# Fitting a minibinder to NifW

This site on NifW, the nitrogenase-stabilizing protein from Hydrogenobacter, posed a mixed chemical problem. Its helices carry leucines and phenylalanines beside lysines and glutamates, so a binder had to cover greasy surface while accommodating charged neighbours.

Target sequence: MGILEELQRLKDAEDFFDYFGIDYDERVVKPYRLHILKKFSLYVKEIFESQKELDDEKLRIMLKEGLKKAYETFLTSNPIKERVFKVHKDTMPLRDDGKKV

Starting 83-residue binder: LLRKIRRLLRAAESGEEPPFDVGDRVLRALDEMEEEEFSPEEERRMRRIMARVLRILMNRARAEGDEYLYFFSRLIYLTVINQ

Computed backbone of the complex, before any changes:
Amino acid sequence: MGILEELQRLKDAEDFFDYFGIDYDERVVKPYRLHILKKFSLYVKEIFESQKELDDEKLRIMLKEGLKKAYETFLTSNPIKERVFKVHKDTMPLRDDGKKV
Amino acid sequence: LLRKIRRLLRAAESGEEPPFDVGDRVLRALDEMEEEEFSPEEERRMRRIMARVLRILMNRARAEGDEYLYFFSRLIYLTVINQ
């Protein structure tokens, strides 16, 4: 039974995570699921273009890694949080330098 | 952007362009649609055309037995039709 045939039954991002047995945070997946699927599609294209003939075992591994990478894009690089931290200036920082906080 | 999406439909219908490239251009059009502000009616129209593009690619993939193209096209289709 081919992995792509099995994947054709899946409808939502969560289904793909469950299929591959990937742990995920629903608070990330629910609001970003379309973005995750879009990013996953880009990795799928790269996988299919770089690998001309894959058996199902290798294909499963690479697709699982692609979905993990797509998901991790929205976990580990949240530039808004990083920019807010930098932009809001940790003025308070040390702050001992002039303020009693 | 609507003009670009209509060109993608013609490309899918003609079958002269590589279908993976057509699918990739739909992904780019989705990014452009998110970056610009369109009315809900304009977004629905663009999504309907993109959905038709992907259905053409899926039908072609099934007819040719190309399961890689089918999966790729279907994944984009799910992104286009879901909100």
């Amino acid at each position: 039974m081919g992995i792509l045939e099995e994947l054709q039954r899946l409808k939502d991002a969560e289904d793909f995570f469950d299929y591959f047995g990937i742990d995920y945070d629903e608070r990330v997946v629910k609001p970003y699921r379309l973005h995750i699927l879009k990013k996953f599609s880009l990795y799928v294209k790269e996988i299919f273009e770089s690998q001309k003939e894959l058996d199902d075992e290798k294909l499963r591994i690479m697709l699982k890694e692609g979905l993990k990478k797509a998901y991790e894009t929205f976990l580990t690089s949240n530039p808004i949080k990083e920019r807010v931290f930098k932009v809001h200036k940790d003025t308070m920082p040390l702050r001992d330098d002039g303020k009693k906080v | 952007l609507l003009r670009k999406i209509r060109r993608l439909l013609r490309a899918a219908e003609s079958g002269e362009e590589p279908p993976f490239d057509v699918g990739d251009r739909v992904l780019r059009a989705l990014d452009e649609m998110e970056e610009e502000e369109f009315s809900p009616e304009e977004e629905r129209r663009m999504r309907r055309i993109m959905a038709r593009v992907l259905r053409i690619l899926m039908n072609r993939a099934r007819a040719e037995g190309d399961e890689y193209l089918y999966f790729f096209s279907r994944l984009i289709y799910l992104t286009v039709i879901n909100q």

All structures and outcomes here were computed, with binding effects predicted from modelled interfaces and never measured.

The starting binder met the target through its second and fourth helices. Each mutant was made from, and compared with, the best design so far, called the template. Changed positions always belong to the binder.

## 1. Position 83

Changing Q to L at position 83 was predicted to be tolerated. Both side chains only grazed target L34 from the binder's tip, so the added hydrophobicity probably had little to cover. The starting design remained the template.

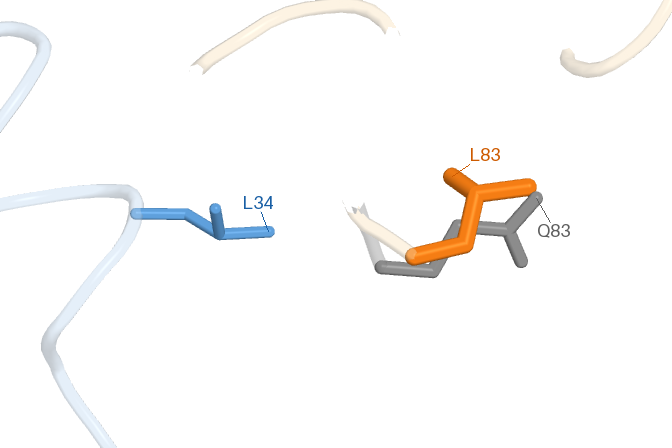
Q to L at position 83 beside target L34, with the old side chain gray, the new one orange and target residues blue. Dashes in these pictures mark polar contacts in a single prediction; the text counts only contacts that most of the models share.

## 2. Positions 67 and 76

Together, E to F at position 67 and I to H at position 76 were predicted to be severely damaging. Binder E67 had rested against target L4, while binder I76 had only brushed target S41. The mutant had no reliable pose, so contacts could not explain the loss, and both changes were dropped.

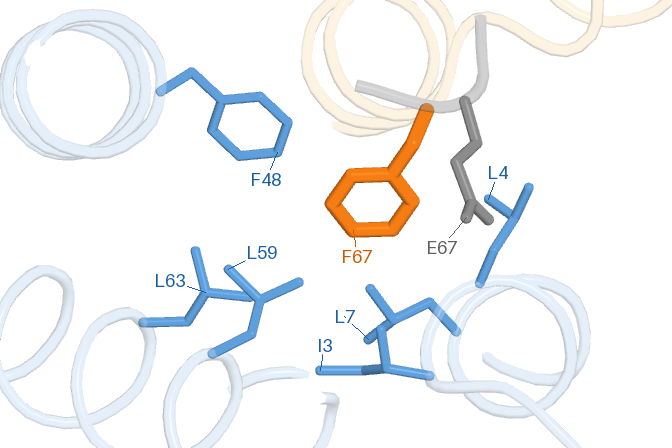
E to F at position 67, with target L4, L7 and F48.

## 3. Positions 30, 34 and 78

A mutant with L to M at position 30, E to S at position 34 and L to N at position 78 was predicted to be damaging. Binder M30 still touched target K38, but S34 gave up the salt bridge to that lysine. Polar N78 lost the leucine's contacts with target K11 and F16. Either loss could have mattered, and the template stood.

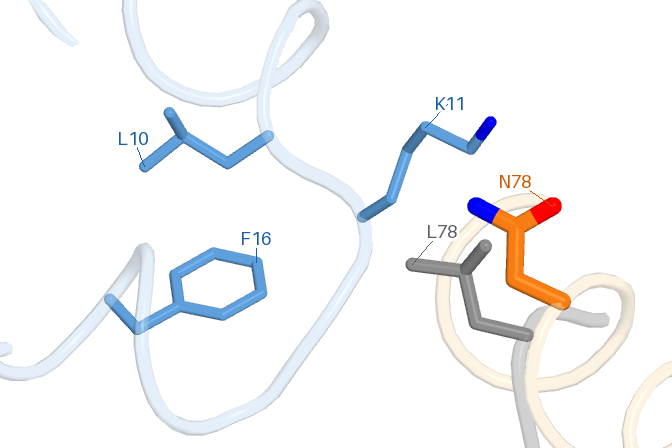
L to N at position 78, with target L10, K11 and F16.

## 4. Position 72

F to Y at position 72 was predicted to be tolerated. The ring stayed against target K45 and F48 and also reached S41 and V44. There was apparently room for a hydroxyl, but the broader contact brought no clear benefit and the change was not kept.

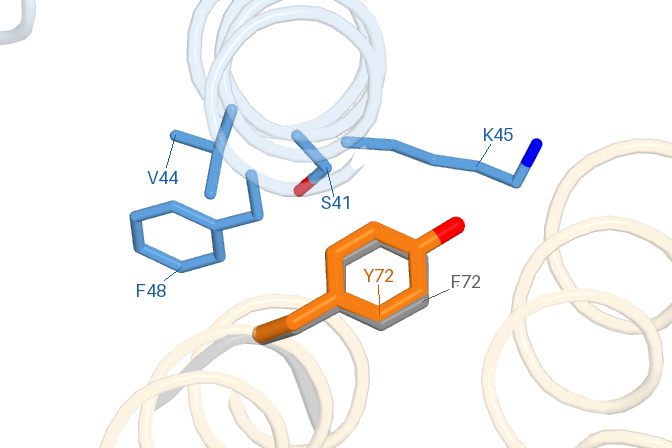
F to Y at position 72, with target S41, V44, K45 and F48.

## 5. Positions 71, 74 and 82

The combination of F to W at position 71, R to N at position 74 and N to M at position 82 was predicted to be tolerated. Binder W71 covered much of the same hydrophobic patch, exchanging target V44 for Q8. The shorter N74 lost hydrogen bonds to the backbone of target Q8 and L10, while M82 gained target D12, R33 and L37. Gains may have offset losses, and the template was unchanged.

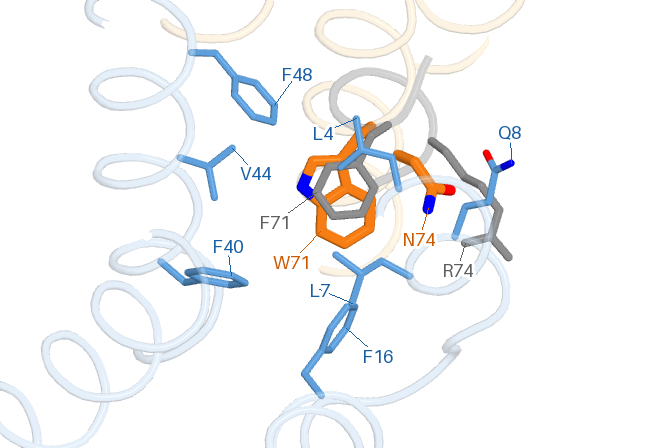
F to W at position 71 and R to N at position 74, with target L4, L7, Q8 and F16.

## 6. Positions 72 and 75

Pairing F to Y at position 72 with L to Y at position 75 was predicted to be severely damaging. The mutant gave no dependable pose and was discarded. Because Y72 alone had been tolerated, suspicion fell on position 75. Its leucine had nestled among target F16, F40, S41 and V44, a space probably ill suited to a larger ring with a polar tip.

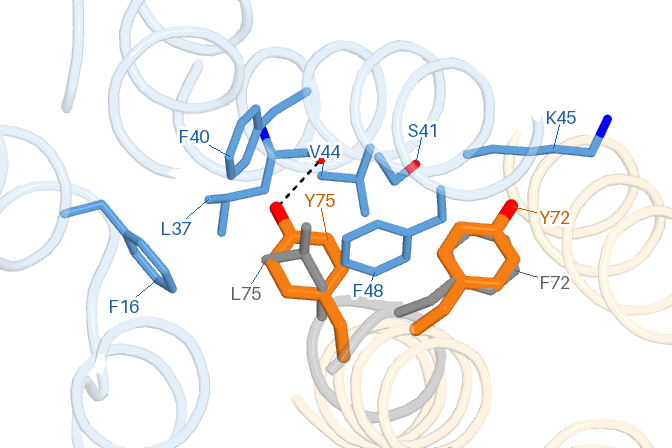
L to Y at position 75 and F to Y at position 72, with target F16, F40, V44 and F48.

## 7. Positions 67, 68 and 82

E to L at position 67, Y to P at position 68 and N to R at position 82 were jointly predicted to be tolerated. Binder L67 touched target L4 and E5, and R82 leaned on target L34. Proline kept the tyrosine's contacts with target L4 and F48, suggesting that position 68 did not need an aromatic ring. None of the changes was retained.

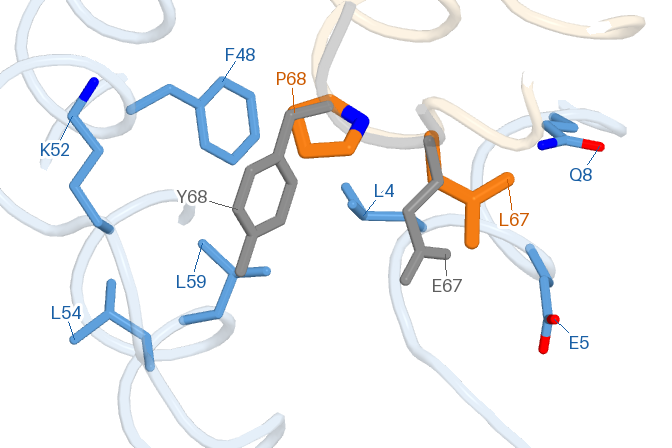
Y to P at position 68 and E to L at position 67, with target L4, E5 and F48.

## 8. Positions 24, 72 and 75

The mutant carrying D to W at position 24, F to L at position 72 and L to D at position 75 was predicted to be severely damaging. It had no credible pose and was set aside. Binder D24 and F72 had both lain against target K45. Placing a carboxylate where L75 had met target F16 and F40 was plausibly costly, since it would shed water without gaining a countercharge, but that change was not isolated.

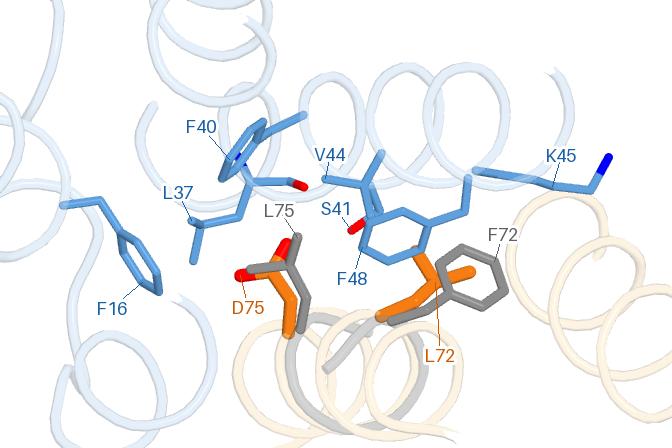
L to D at position 75 and F to L at position 72, with the mutant laid onto the template's pose near target F16, F40 and K45.

## 9. Positions 34 and 76

Making both E to Q at position 34 and I to Y at position 76 was predicted to be severely damaging. No trustworthy pose emerged, and the template stayed. Glutamine lacked the charge that had paired with target K38. As in mutant 2, a ring also replaced binder I76, which had little target contact, so disturbed packing within the binder was another possibility.

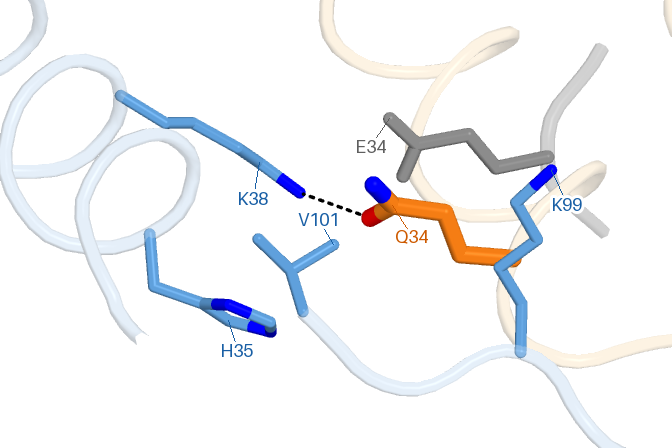
E to Q at position 34, with target H35 and K38.

## 10. Positions 34 and 78

E to R at position 34 with L to F at position 78 was predicted to be damaging. Arginine put a positive charge in place of a partner for target K38 and merely skimmed target H35. Binder F78 kept target K11 but lost F16, so a larger hydrophobe did not mean a better fit. Binder L30 and T79 also lost touch with target K38. Neither change was kept.

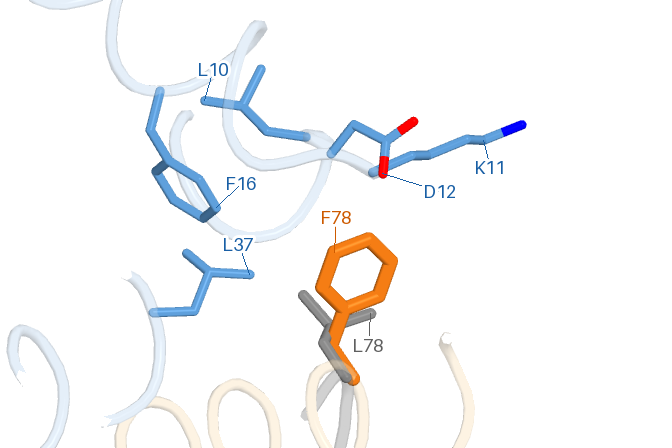
L to F at position 78, with target K11, F16 and L37.

## 11. Position 68

Y to R at position 68 was predicted to be advantageous. Arginine gave up target L4 in this model but stayed against F48 and formed hydrogen bonds to the backbone of Q51 and K52. Its aliphatic stem could lie along the ring while its guanidinium reached the loop's carbonyls, a likely source of the gain. This mutant became the template.

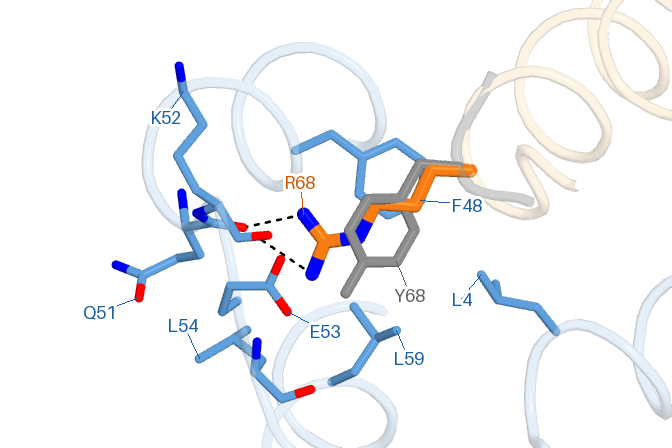
Y to R at position 68, with target F48, Q51 and K52.

## 12. Positions 20 and 74

Combining F to Y at position 20 with R to Y at position 74 was predicted to be advantageous. Binder Y20 kept target F48 and added K45. Binder Y74 preserved the hydrogen bonds to the backbone of target Q8 and L10 and also lay against Q8. Tyrosine's mix of flat surface and hydroxyl may have suited these partly polar edges, though the contributions could not be separated. Both changes entered the template.

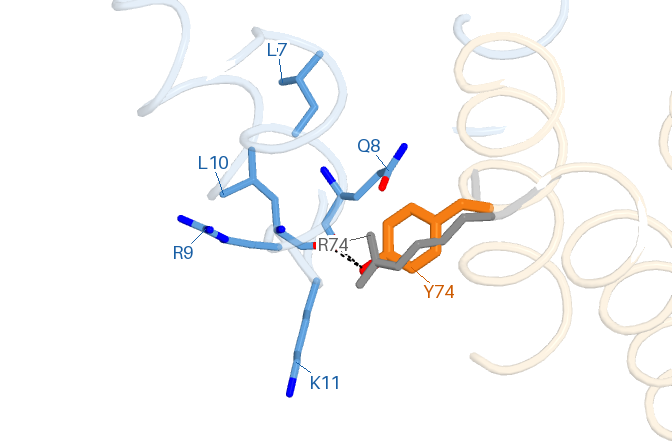
R to Y at position 74, with target Q8, R9 and L10.

## 13. Positions 24, 70 and 79

As a set, D to E at position 24, Y to R at position 70 and T to I at position 79 were predicted to be advantageous. The longer E24 kept the template's salt bridge to target K45 and reached L42. Binder R70 added a hydrogen bond to target Q8, and the more hydrophobic I79 extended from target K38 to L37. Any of these could have helped, and all were carried forward.

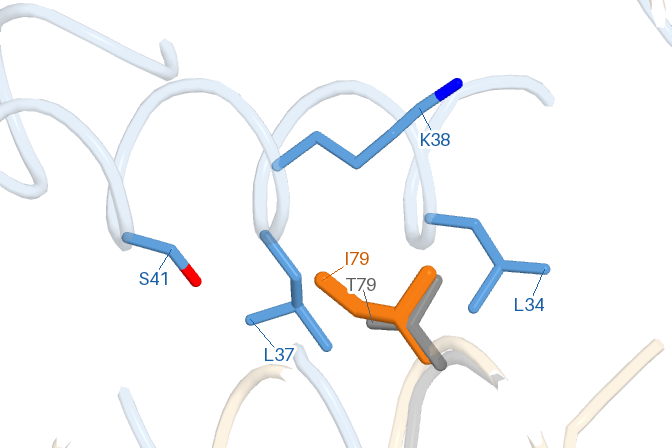
T to I at position 79, with the old binder laid onto the new pose near target L37 and K38.

## 14. Position 47

R to L at position 47 was predicted to be advantageous. This position, on the binder's third helix, made no consistent contact with the target before or after, so the contacts offered no explanation. An effect on the binder's own fold was conceivable. The mutant became the template.

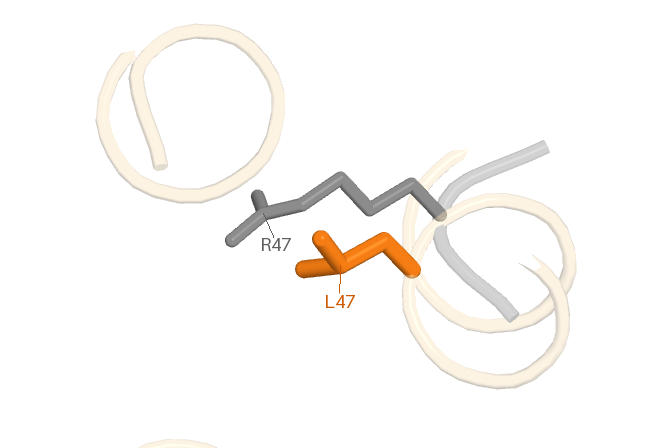
R to L at position 47, with no target residue near enough to be drawn.

## 15. Positions 21 and 71

D to H at position 21, together with F to H at position 71, was predicted to be damaging. Position 21 lost its salt bridge to target K45, although it also escaped the like charge of target E49. The smaller, more polar H71 kept target L4, L7 and F48 but lost Q8, F16 and V44, probably leaving the patch poorly covered. The template was retained.

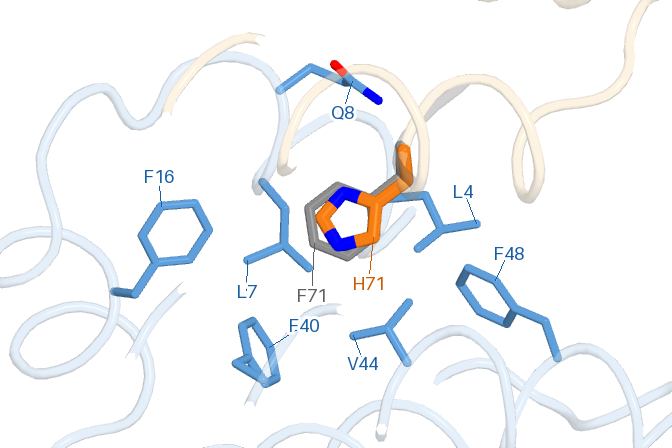
F to H at position 71, with target L4, L7, F16, V44 and F48.

## 16. Positions 68, 71 and 75

A mutant combining R to M at position 68, F to V at position 71 and L to I at position 75 was predicted to be severely damaging. Binder M68 gained hydrophobic neighbours but lost the hydrogen bonds to the target loop. Binder V71 reached only target L4 and Q8, while I75 added target L37 and S41. The new contacts apparently could not make up for the missing ring and hydrogen bonds, and the changes were dropped.

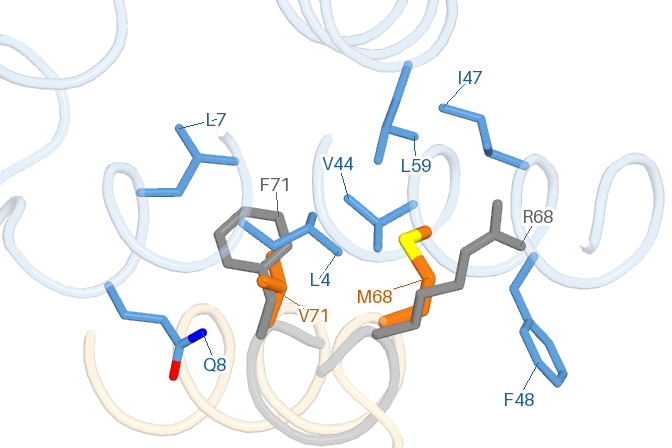
R to M at position 68 and F to V at position 71, with target L4, V44, I47 and F48.

## 17. Positions 27, 36 and 79

L to M at position 27, E to W at position 36 and I to M at position 79 were collectively predicted to be damaging. Binder M27 traded target K38 for S41, M79 kept the isoleucine's partners, and W36 stayed clear of the target. Binder D21 also lost its salt bridge to target K45. These shifts identified no single cause, and the template held.

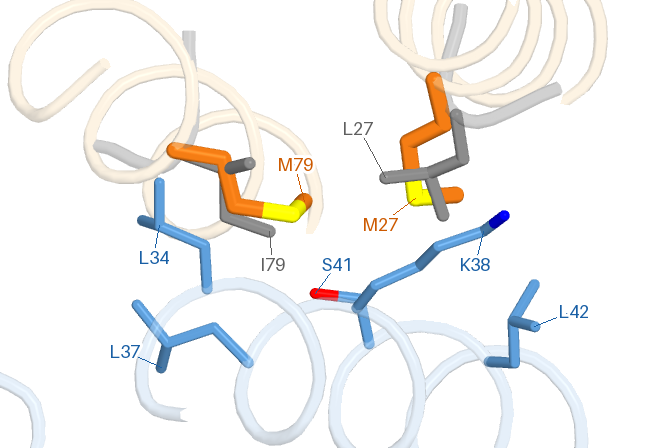
I to M at position 79 and L to M at position 27, with target L37, K38, S41 and L42.

## The best design and what NifW wants

Mutant 14 was the best design, predicted to bind far better than the start through a confidently modelled interface. It carried Y20, E24, L47, R68, R70, Y74 and I79.

Final binder: LLRKIRRLLRAAESGEEPPYDVGERVLRALDEMEEEEFSPEEERRMLRIMARVLRILMNRARAEGDERLRFFSYLIYLIVINQ

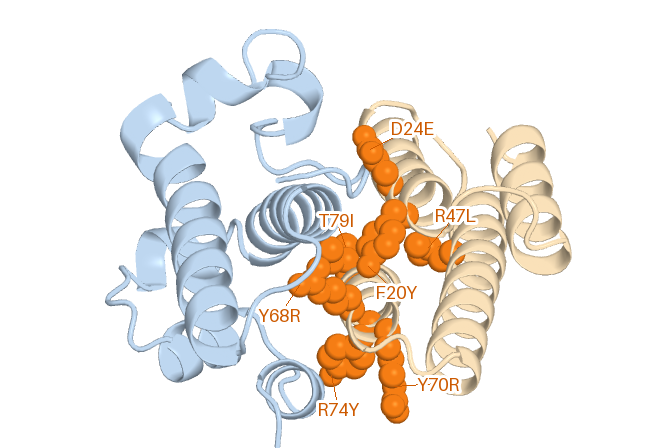
The whole final complex, with the target pale blue, the binder pale orange and side chains that differ from the start as orange spheres.

The predictions favored a hydrophobic centre on the binder's fourth helix: a large aromatic at position 71 over target L4, L7, F16, V44 and F48, and leucines at positions 75 and 78 beside target F16. Position 72 accepted F or Y.

Around that centre, they favored R68 reaching the backbone of target Q51 and K52, and acids on the second helix facing target K38 and K45. Binder Y20, E24, R70, Y74 and I79 were favored only in groups, while L47 helped without a target contact.

The predictions argued against a small or polar residue at position 71, a ring at position 76, and replacing E34, L75 or L78. Each warning came from mutants with several changes, so none was established for one position alone.